Designing a minibinder against a DUF4279 domain-containing protein

Our target is a DUF4279 domain-containing protein from Bacillota: MEKPKVKVEFIITGDKLDFNLVNLITDRLKIKPNRYWIKGDTIEGANIRNIDTCWEVCTDYEESYYINDQLTKIISKIKYKKDIINDITETYDLECLFSISTNFRNGQTPAMVLEKDIIEFASDIKAEIYFDLYSYYTLEHLLEEDEFWREFDKS

We start from this minibinder: MTEKERKEKMKEQIFELLEEFLKDLFDLYELVKRHNPKKFYKKKGEIDEALKESVAEAKEISIEAYRTLEMTKEEIREKFEEIKDKFLEKVLS

The predicted pose of the binder on its target:
Amino acid sequence: MEKPKVKVEFIITGDKLDFNLVNLITDRLKIKPNRYWIKGDTIEGANIRNIDTCWEVCTDYEESYYINDQLTKIISKIKYKKDIINDITETYDLECLFSISTNFRNGQTPAMVLEKDIIEFASDIKAEIYFDLYSYYTLEHLLEEDEFWREFDKS
Amino acid sequence: MTEKERKEKMKEQIFELLEEFLKDLFDLYELVKRHNPKKFYKKKGEIDEALKESVAEAKEISIEAYRTLEMTKEEIREKFEEIKDKFLEKVLS
Repeated sequence: MEKPKVKVEFIITGDKLDFNLVNLITDRLKIKPNRYWIKGDTIEGANIRNIDTCWEVCTDYEESYYINDQLTKIISKIKYKKDIINDITETYDLECLFSISTNFRNGQTPAMVLEKDIIEFASDIKAEIYFDLYSYYTLEHLLEEDEFWREFDKS
Repeated sequence: MTEKERKEKMKEQIFELLEEFLKDLFDLYELVKRHNPKKFYKKKGEIDEALKESVAEAKEISIEAYRTLEMTKEEIREKFEEIKDKFLEKVLS
């Protein structure tokens, strides 16, 4: 009976983005990023290096039936900063995007509506909007499958 | 131990390992997305298919382990680690 979960991320990224530029973005926007990564640094817990540098502001995964609840939380932080964002991305050849991640079970997806003001804002800062729809696997889901469950009920 | 007791113990071990495996698989999925968001979105379909394959393989190993009682918990865990390694290798290539 679990509700879908939604996470929204606003990401500034680029090949030449480095730690100094991450600090510049932070200082100019007056927003401490929730996370950042530097190109070439090792990803914790894996033998993998970051391909790009990212500066991001995000929500956590939250129970939600409406992506706009999380999307407006993020946009409210940056909605009066369009000129600063555009100056940064144009000056340093960076890109920005929104990543909307949903985790759901049994087709219980959130409503995915992009309202007019959100579309206009994303367009004004030249941001693409990406959707990640993840129907995650749990032990409970595997046990609900008749064929799989029967294998463990046979003595 | 009786055969019935060994089966029940194996089931408990499998459930513990599967729950851990599924959580780890999601963590890897999120790591891949973080690693290269734009590439992730272009490959979303292939990544979802790799997830399905990984879960299917873990189910097959679980059934075999339970049916035969020939695998230890550590051997099952090692097989699950191999699945996670293959998933990561496939989706980052």

Every structure and every change in binding here comes from computation, not measurement.

Our first step, K52F, is predicted to weaken binding. Lys52, on the binder's second helix, only grazes the target's Tyr137. With phenylalanine there, the complex cannot be modelled reliably, so we have no new contacts to explain the loss. The starting design remains our baseline.

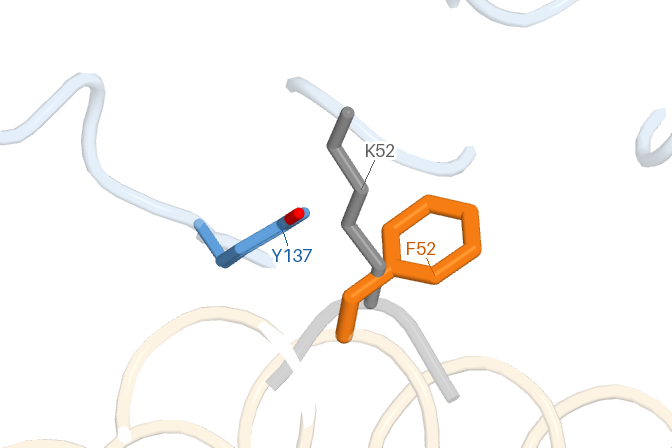
K52F near the target's Tyr137, with the old side chain in gray, the new one in orange and the target in blue. Only one of the repeated predictions is pictured each time, with dashes for its possible hydrogen bonds; the text goes by what most predictions agree on, which may be fewer bonds.

Under Y29L, predicted binding to the target is worse. Tyr29, on the binder's first helix, hydrogen-bonds to the target's Asp132 and rests against both Asp132 and Tyr134. Leucine cannot make that bond, which may matter, though this variant gives no trustworthy structure to check. We keep tyrosine.

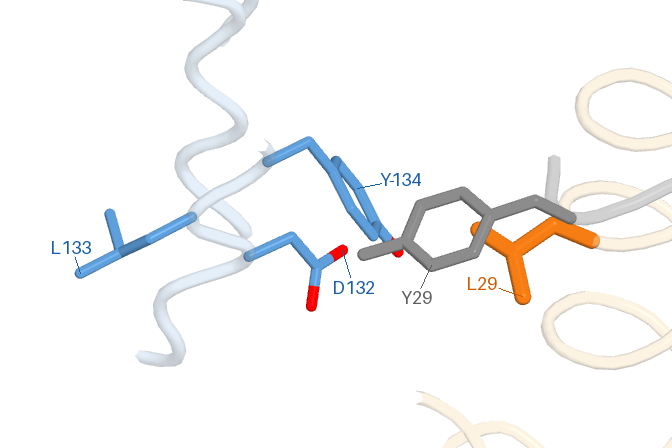
Y29L beside the target's Asp132, Leu133 and Tyr134.

By the model's reckoning, the F26N variant is a far stronger binder than the baseline. Phe26, on the first helix, lies against the target's Tyr61, Asn103 and Tyr134. Asparagine gives up the first two, but hydrogen-bonds to Tyr134 and to the backbone of the target's Tyr137. A small amide seems to satisfy polar groups that a phenyl ring cannot, although contacts also shift elsewhere. We carry F26N forward.

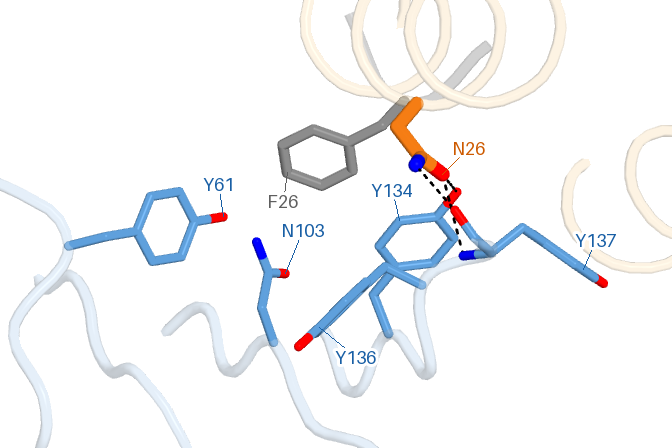
F26N among the target's Tyr61, Asn103, Tyr134, Tyr136 and Tyr137.

What happens to predicted binding with H35I is that it stays about level. His35, at the end of the first helix, touches the target's Ile48 and Ile51 and hydrogen-bonds to the backbone of Arg49. Isoleucine loses that bond, but adds contact with the target's Ile43 and extends the backbone pairing from Ile51 to Asp52. The trade looks even, and His35 stays.

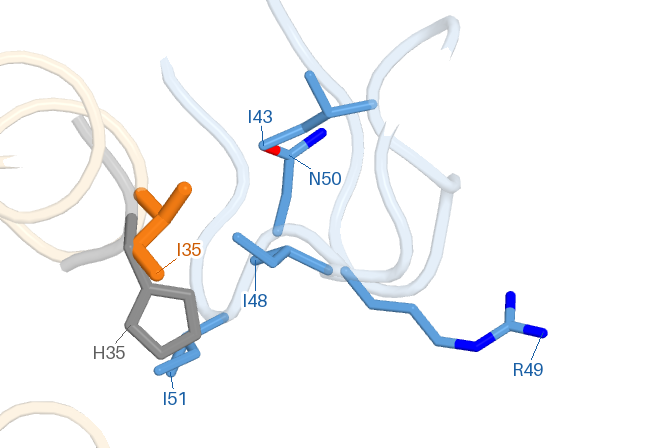
H35I with the target's Ile43, Ile48, Arg49, Asn50 and Ile51.

If the binder takes on K59Q, its engagement with the target will likely be preserved. Lys59, on the second helix, forms a salt bridge with the target's Glu145 and leans on Leu142 and Phe148. Glutamine keeps the packing without the bridge, suggesting that this charge pair adds little. The baseline is unchanged.

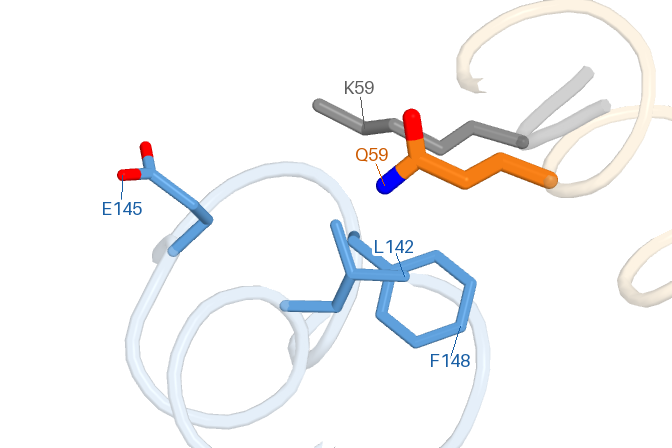
K59Q next to the target's Leu142, Glu145 and Phe148.

Y29F weakens binding in the prediction. The ring still sits against the target's Asp132 and Tyr134, but the hydroxyl is gone, and with it the hydrogen bond to Asp132. So small a change points to the polar contact as something worth having. We leave Tyr29 in the binder.

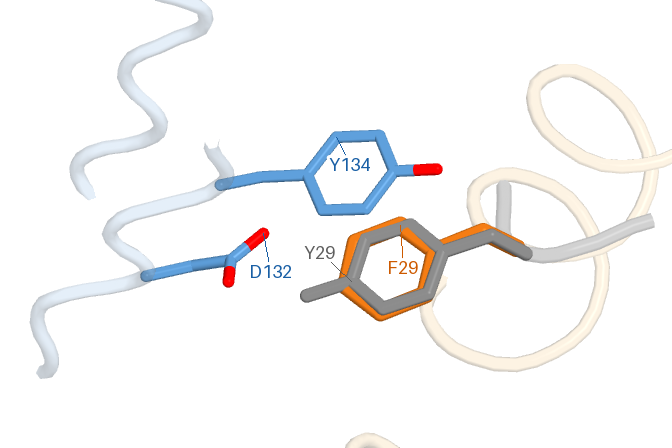
Y29F alongside the target's Asp132 and Tyr134.

Under K33D, computed binding is far worse. Lys33, on the first helix, hydrogen-bonds to the target's Ser101 and forms a salt bridge with Asp132. Aspartate loses both and puts one negative charge beside another, while the binder's Glu30 also loses its bridge to the target's Lys7. Turning attraction into repulsion probably explains much of the damage, and we discard the substitution.

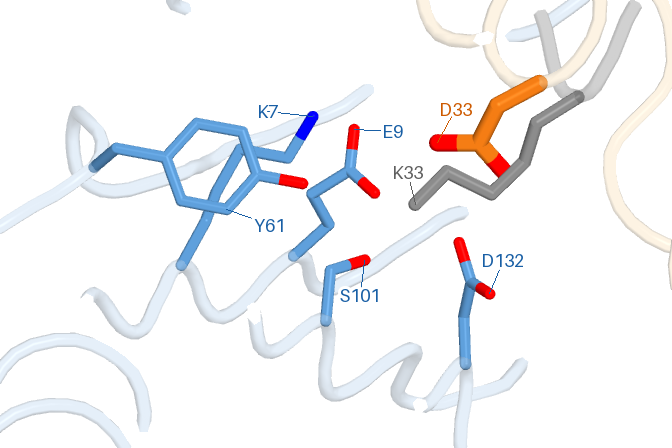
K33D among the target's Lys7, Glu9, Tyr61, Ser101 and Asp132.

The model makes the Y29R variant a stronger binder than the baseline. Where tyrosine offers the target's Asp132 a hydrogen bond, arginine forms a salt bridge, and its long side chain still lies against Tyr134. A positive partner plausibly suits that carboxylate better than a neutral hydroxyl does. Our baseline becomes F26N/Y29R.

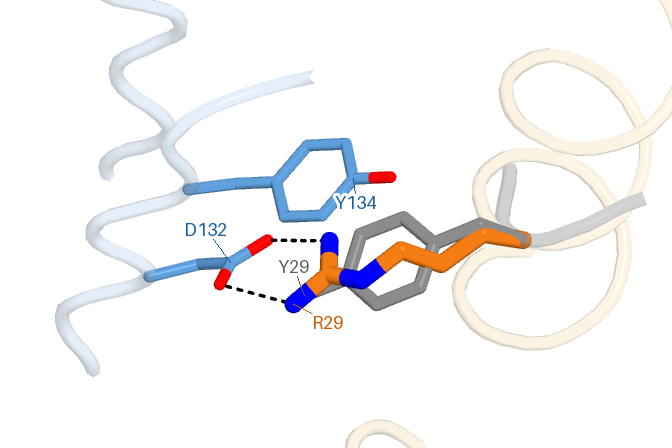
Y29R alongside the target's Asp132 and Tyr134.

With L51K, predicted binding goes down. In the baseline, Leu51 on the second helix rests on the target's Tyr137. Lysine turns instead to Tyr134 and hydrogen-bonds there, while the binder's Leu22 and Val55 both lose touch with the target's Leu142. The new bond apparently does not pay for the rearranged hydrophobic packing, so leucine stays.

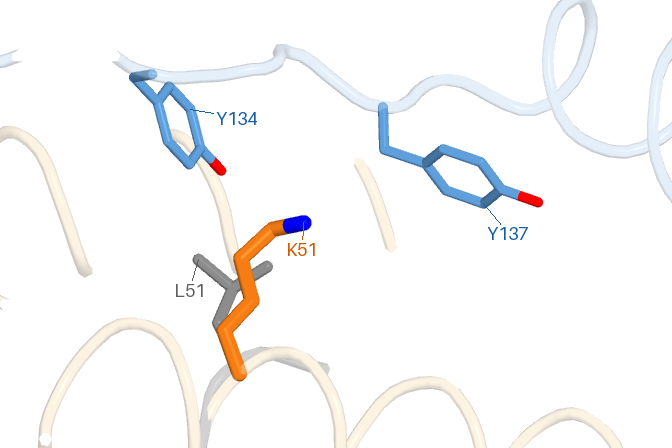
L51K near the target's Tyr134 and Tyr137.

Give the binder R67Q, and its hold on the target will likely be much the same. Arg67, on the second helix, makes a salt bridge with the target's Glu151, and glutamine replaces it with a hydrogen bond. A neutral polar partner seems to be enough here. With nothing gained, we keep arginine.

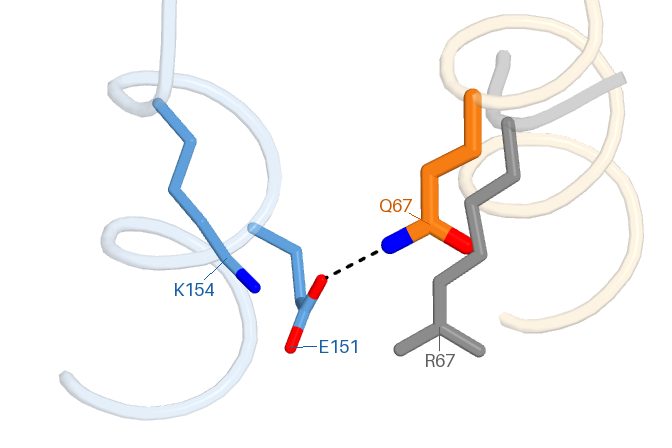
R67Q beside the target's Glu151 and Lys154.

L22E is expected to weaken binding. Leu22, on the first helix, nestles among the target's Tyr137, Thr138, Leu139 and Leu142. Glutamate keeps most of that, exchanging the packing against Leu139 for a hydrogen bond to its backbone. The likely cost is placing a charge in largely nonpolar surroundings. We do not take it forward.

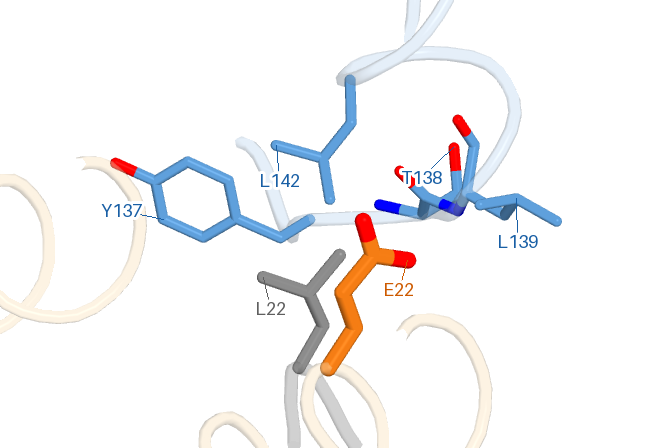
L22E among the target's Tyr137, Thr138, Leu139 and Leu142.

Under F40G, modelled binding is worse. Phe40, on the second helix, lies against the target's Asp132, whereas glycine makes no lasting contact. The hydrogen bonds from the binder's Asn26 and Glu30 to the target's Tyr134 and Tyr61 also disappear. The ring may help seat this region, and glycine may loosen the helix too. Phe40 stays.

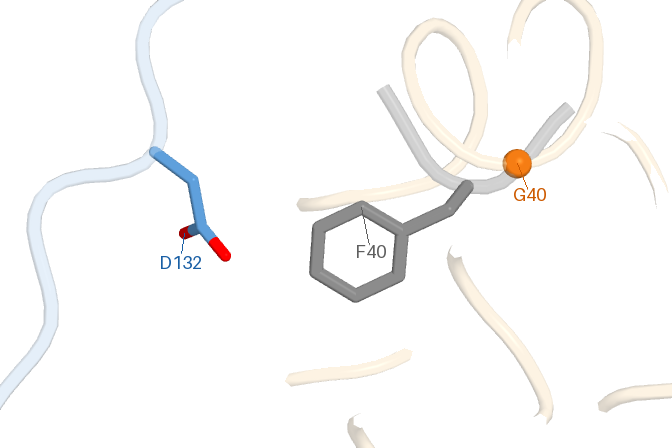
F40G next to the target's Asp132.

By the model's reckoning, the R29Q variant is a far weaker binder than the baseline. Glutamine still touches the target's Tyr134 but no longer engages Asp132, and the binder's Glu30 parts from the target's Tyr61. Consider the whole series: arginine and tyrosine bond to Asp132, phenylalanine and glutamine do not, and leucine lacks the chemistry. Being polar seems insufficient unless the side chain actually pairs with that aspartate. We retain arginine.

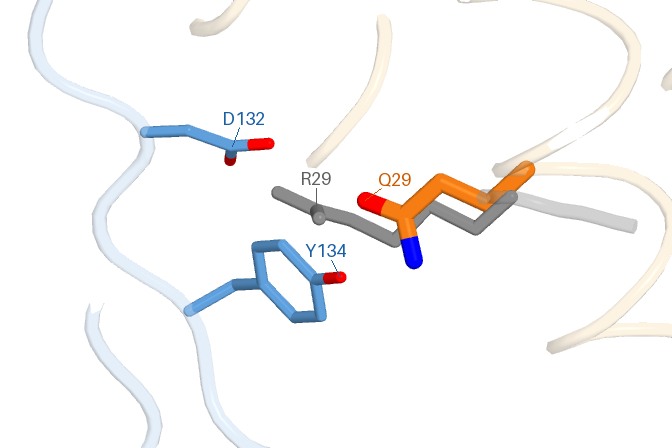
R29Q alongside the target's Asp132 and Tyr134.

What happens with L92F is that predicted binding more or less stays put. Leu92, on the binder's third helix, touches Ile48 in a target loop, and phenylalanine does the same. The larger side chain finds no new partner, which may be why it brings no benefit. The baseline stands.

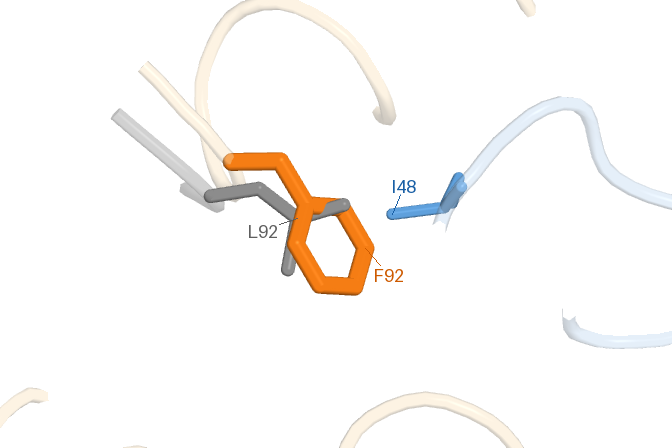
L92F beside the target's Ile48.

If the binder takes on F15V, its engagement with the target will likely be impaired. Phe15, on the first helix, spans the target's helical residues Leu139, Leu143 and Phe152. Valine reaches only Phe152, and neighbouring contacts rearrange. It is hydrophobic but presumably too short to cover this patch, so we keep phenylalanine.

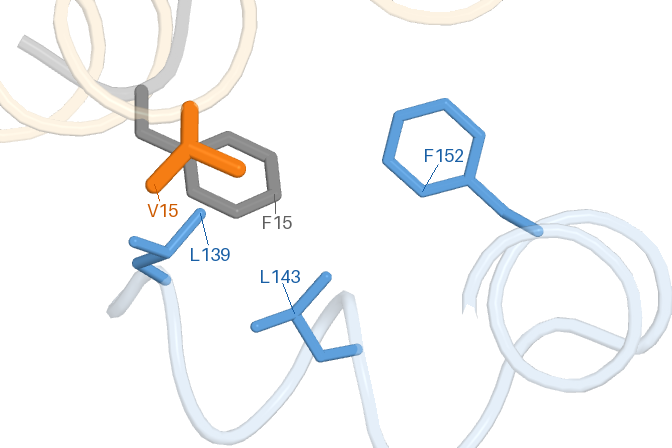
F15V among the target's Leu139, Leu143 and Phe152.

L22T has essentially no effect on predicted binding. Threonine lets go of the target's Leu139 but stays against Tyr137, Thr138 and Leu142. Since a smaller, neutral residue is tolerated, glutamate's trouble here probably comes from its charge more than from lost packing. We leave leucine in place.

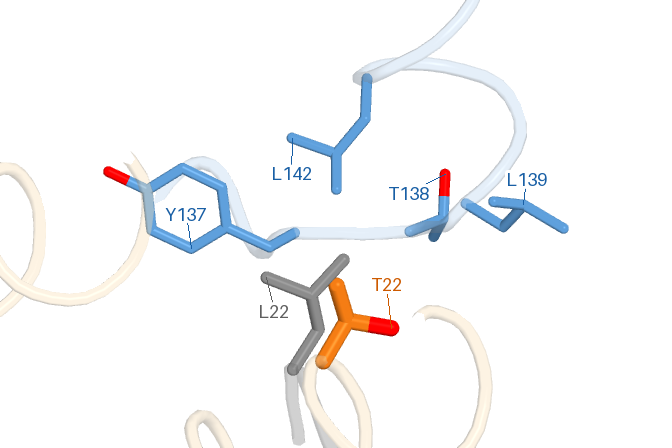
L22T among the target's Tyr137, Thr138, Leu139 and Leu142.

Our best design is F26N/Y29R, predicted to bind far better than the starting minibinder: MTEKERKEKMKEQIFELLEEFLKDLNDLRELVKRHNPKKFYKKKGEIDEALKESVAEAKEISIEAYRTLEMTKEEIREKFEEIKDKFLEKVLS

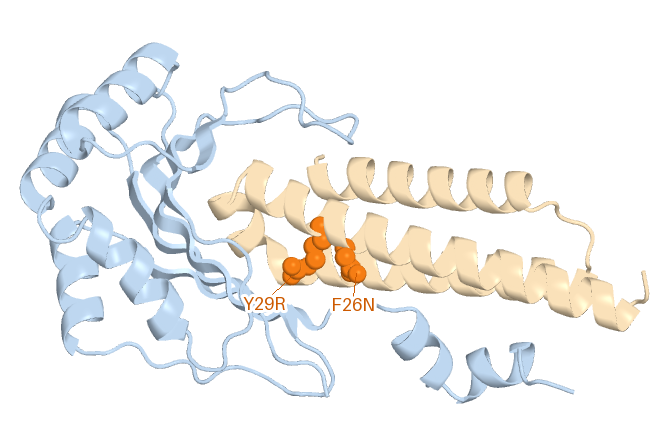
The whole final complex, with the target in pale blue, the binder in pale orange and the side chains changed by F26N/Y29R as orange spheres.

So what does this target want? The predictions favor positive partners for its Asp132, from the binder's Arg29 and Lys33, with Phe40 packed alongside. At binder position 26, they favor a small amide that hydrogen-bonds to the target's Tyr134 and the backbone of Tyr137. Along the target's surface from Tyr137 to Phe152, they favor a large hydrophobic side chain at binder position 15, an uncharged one at 22, and leucine over lysine at 51.

Binder positions 35, 59, 67 and 92 look more forgiving, at least for the one substitution tried at each. The predictions argue against putting a negative charge beside the target's Asp132 or leaving it unpaired by position 29. They also disfavor glutamate at binder position 22, shrinking the phenylalanines at 15 and 40, and, for reasons the contacts leave open, phenylalanine at 52.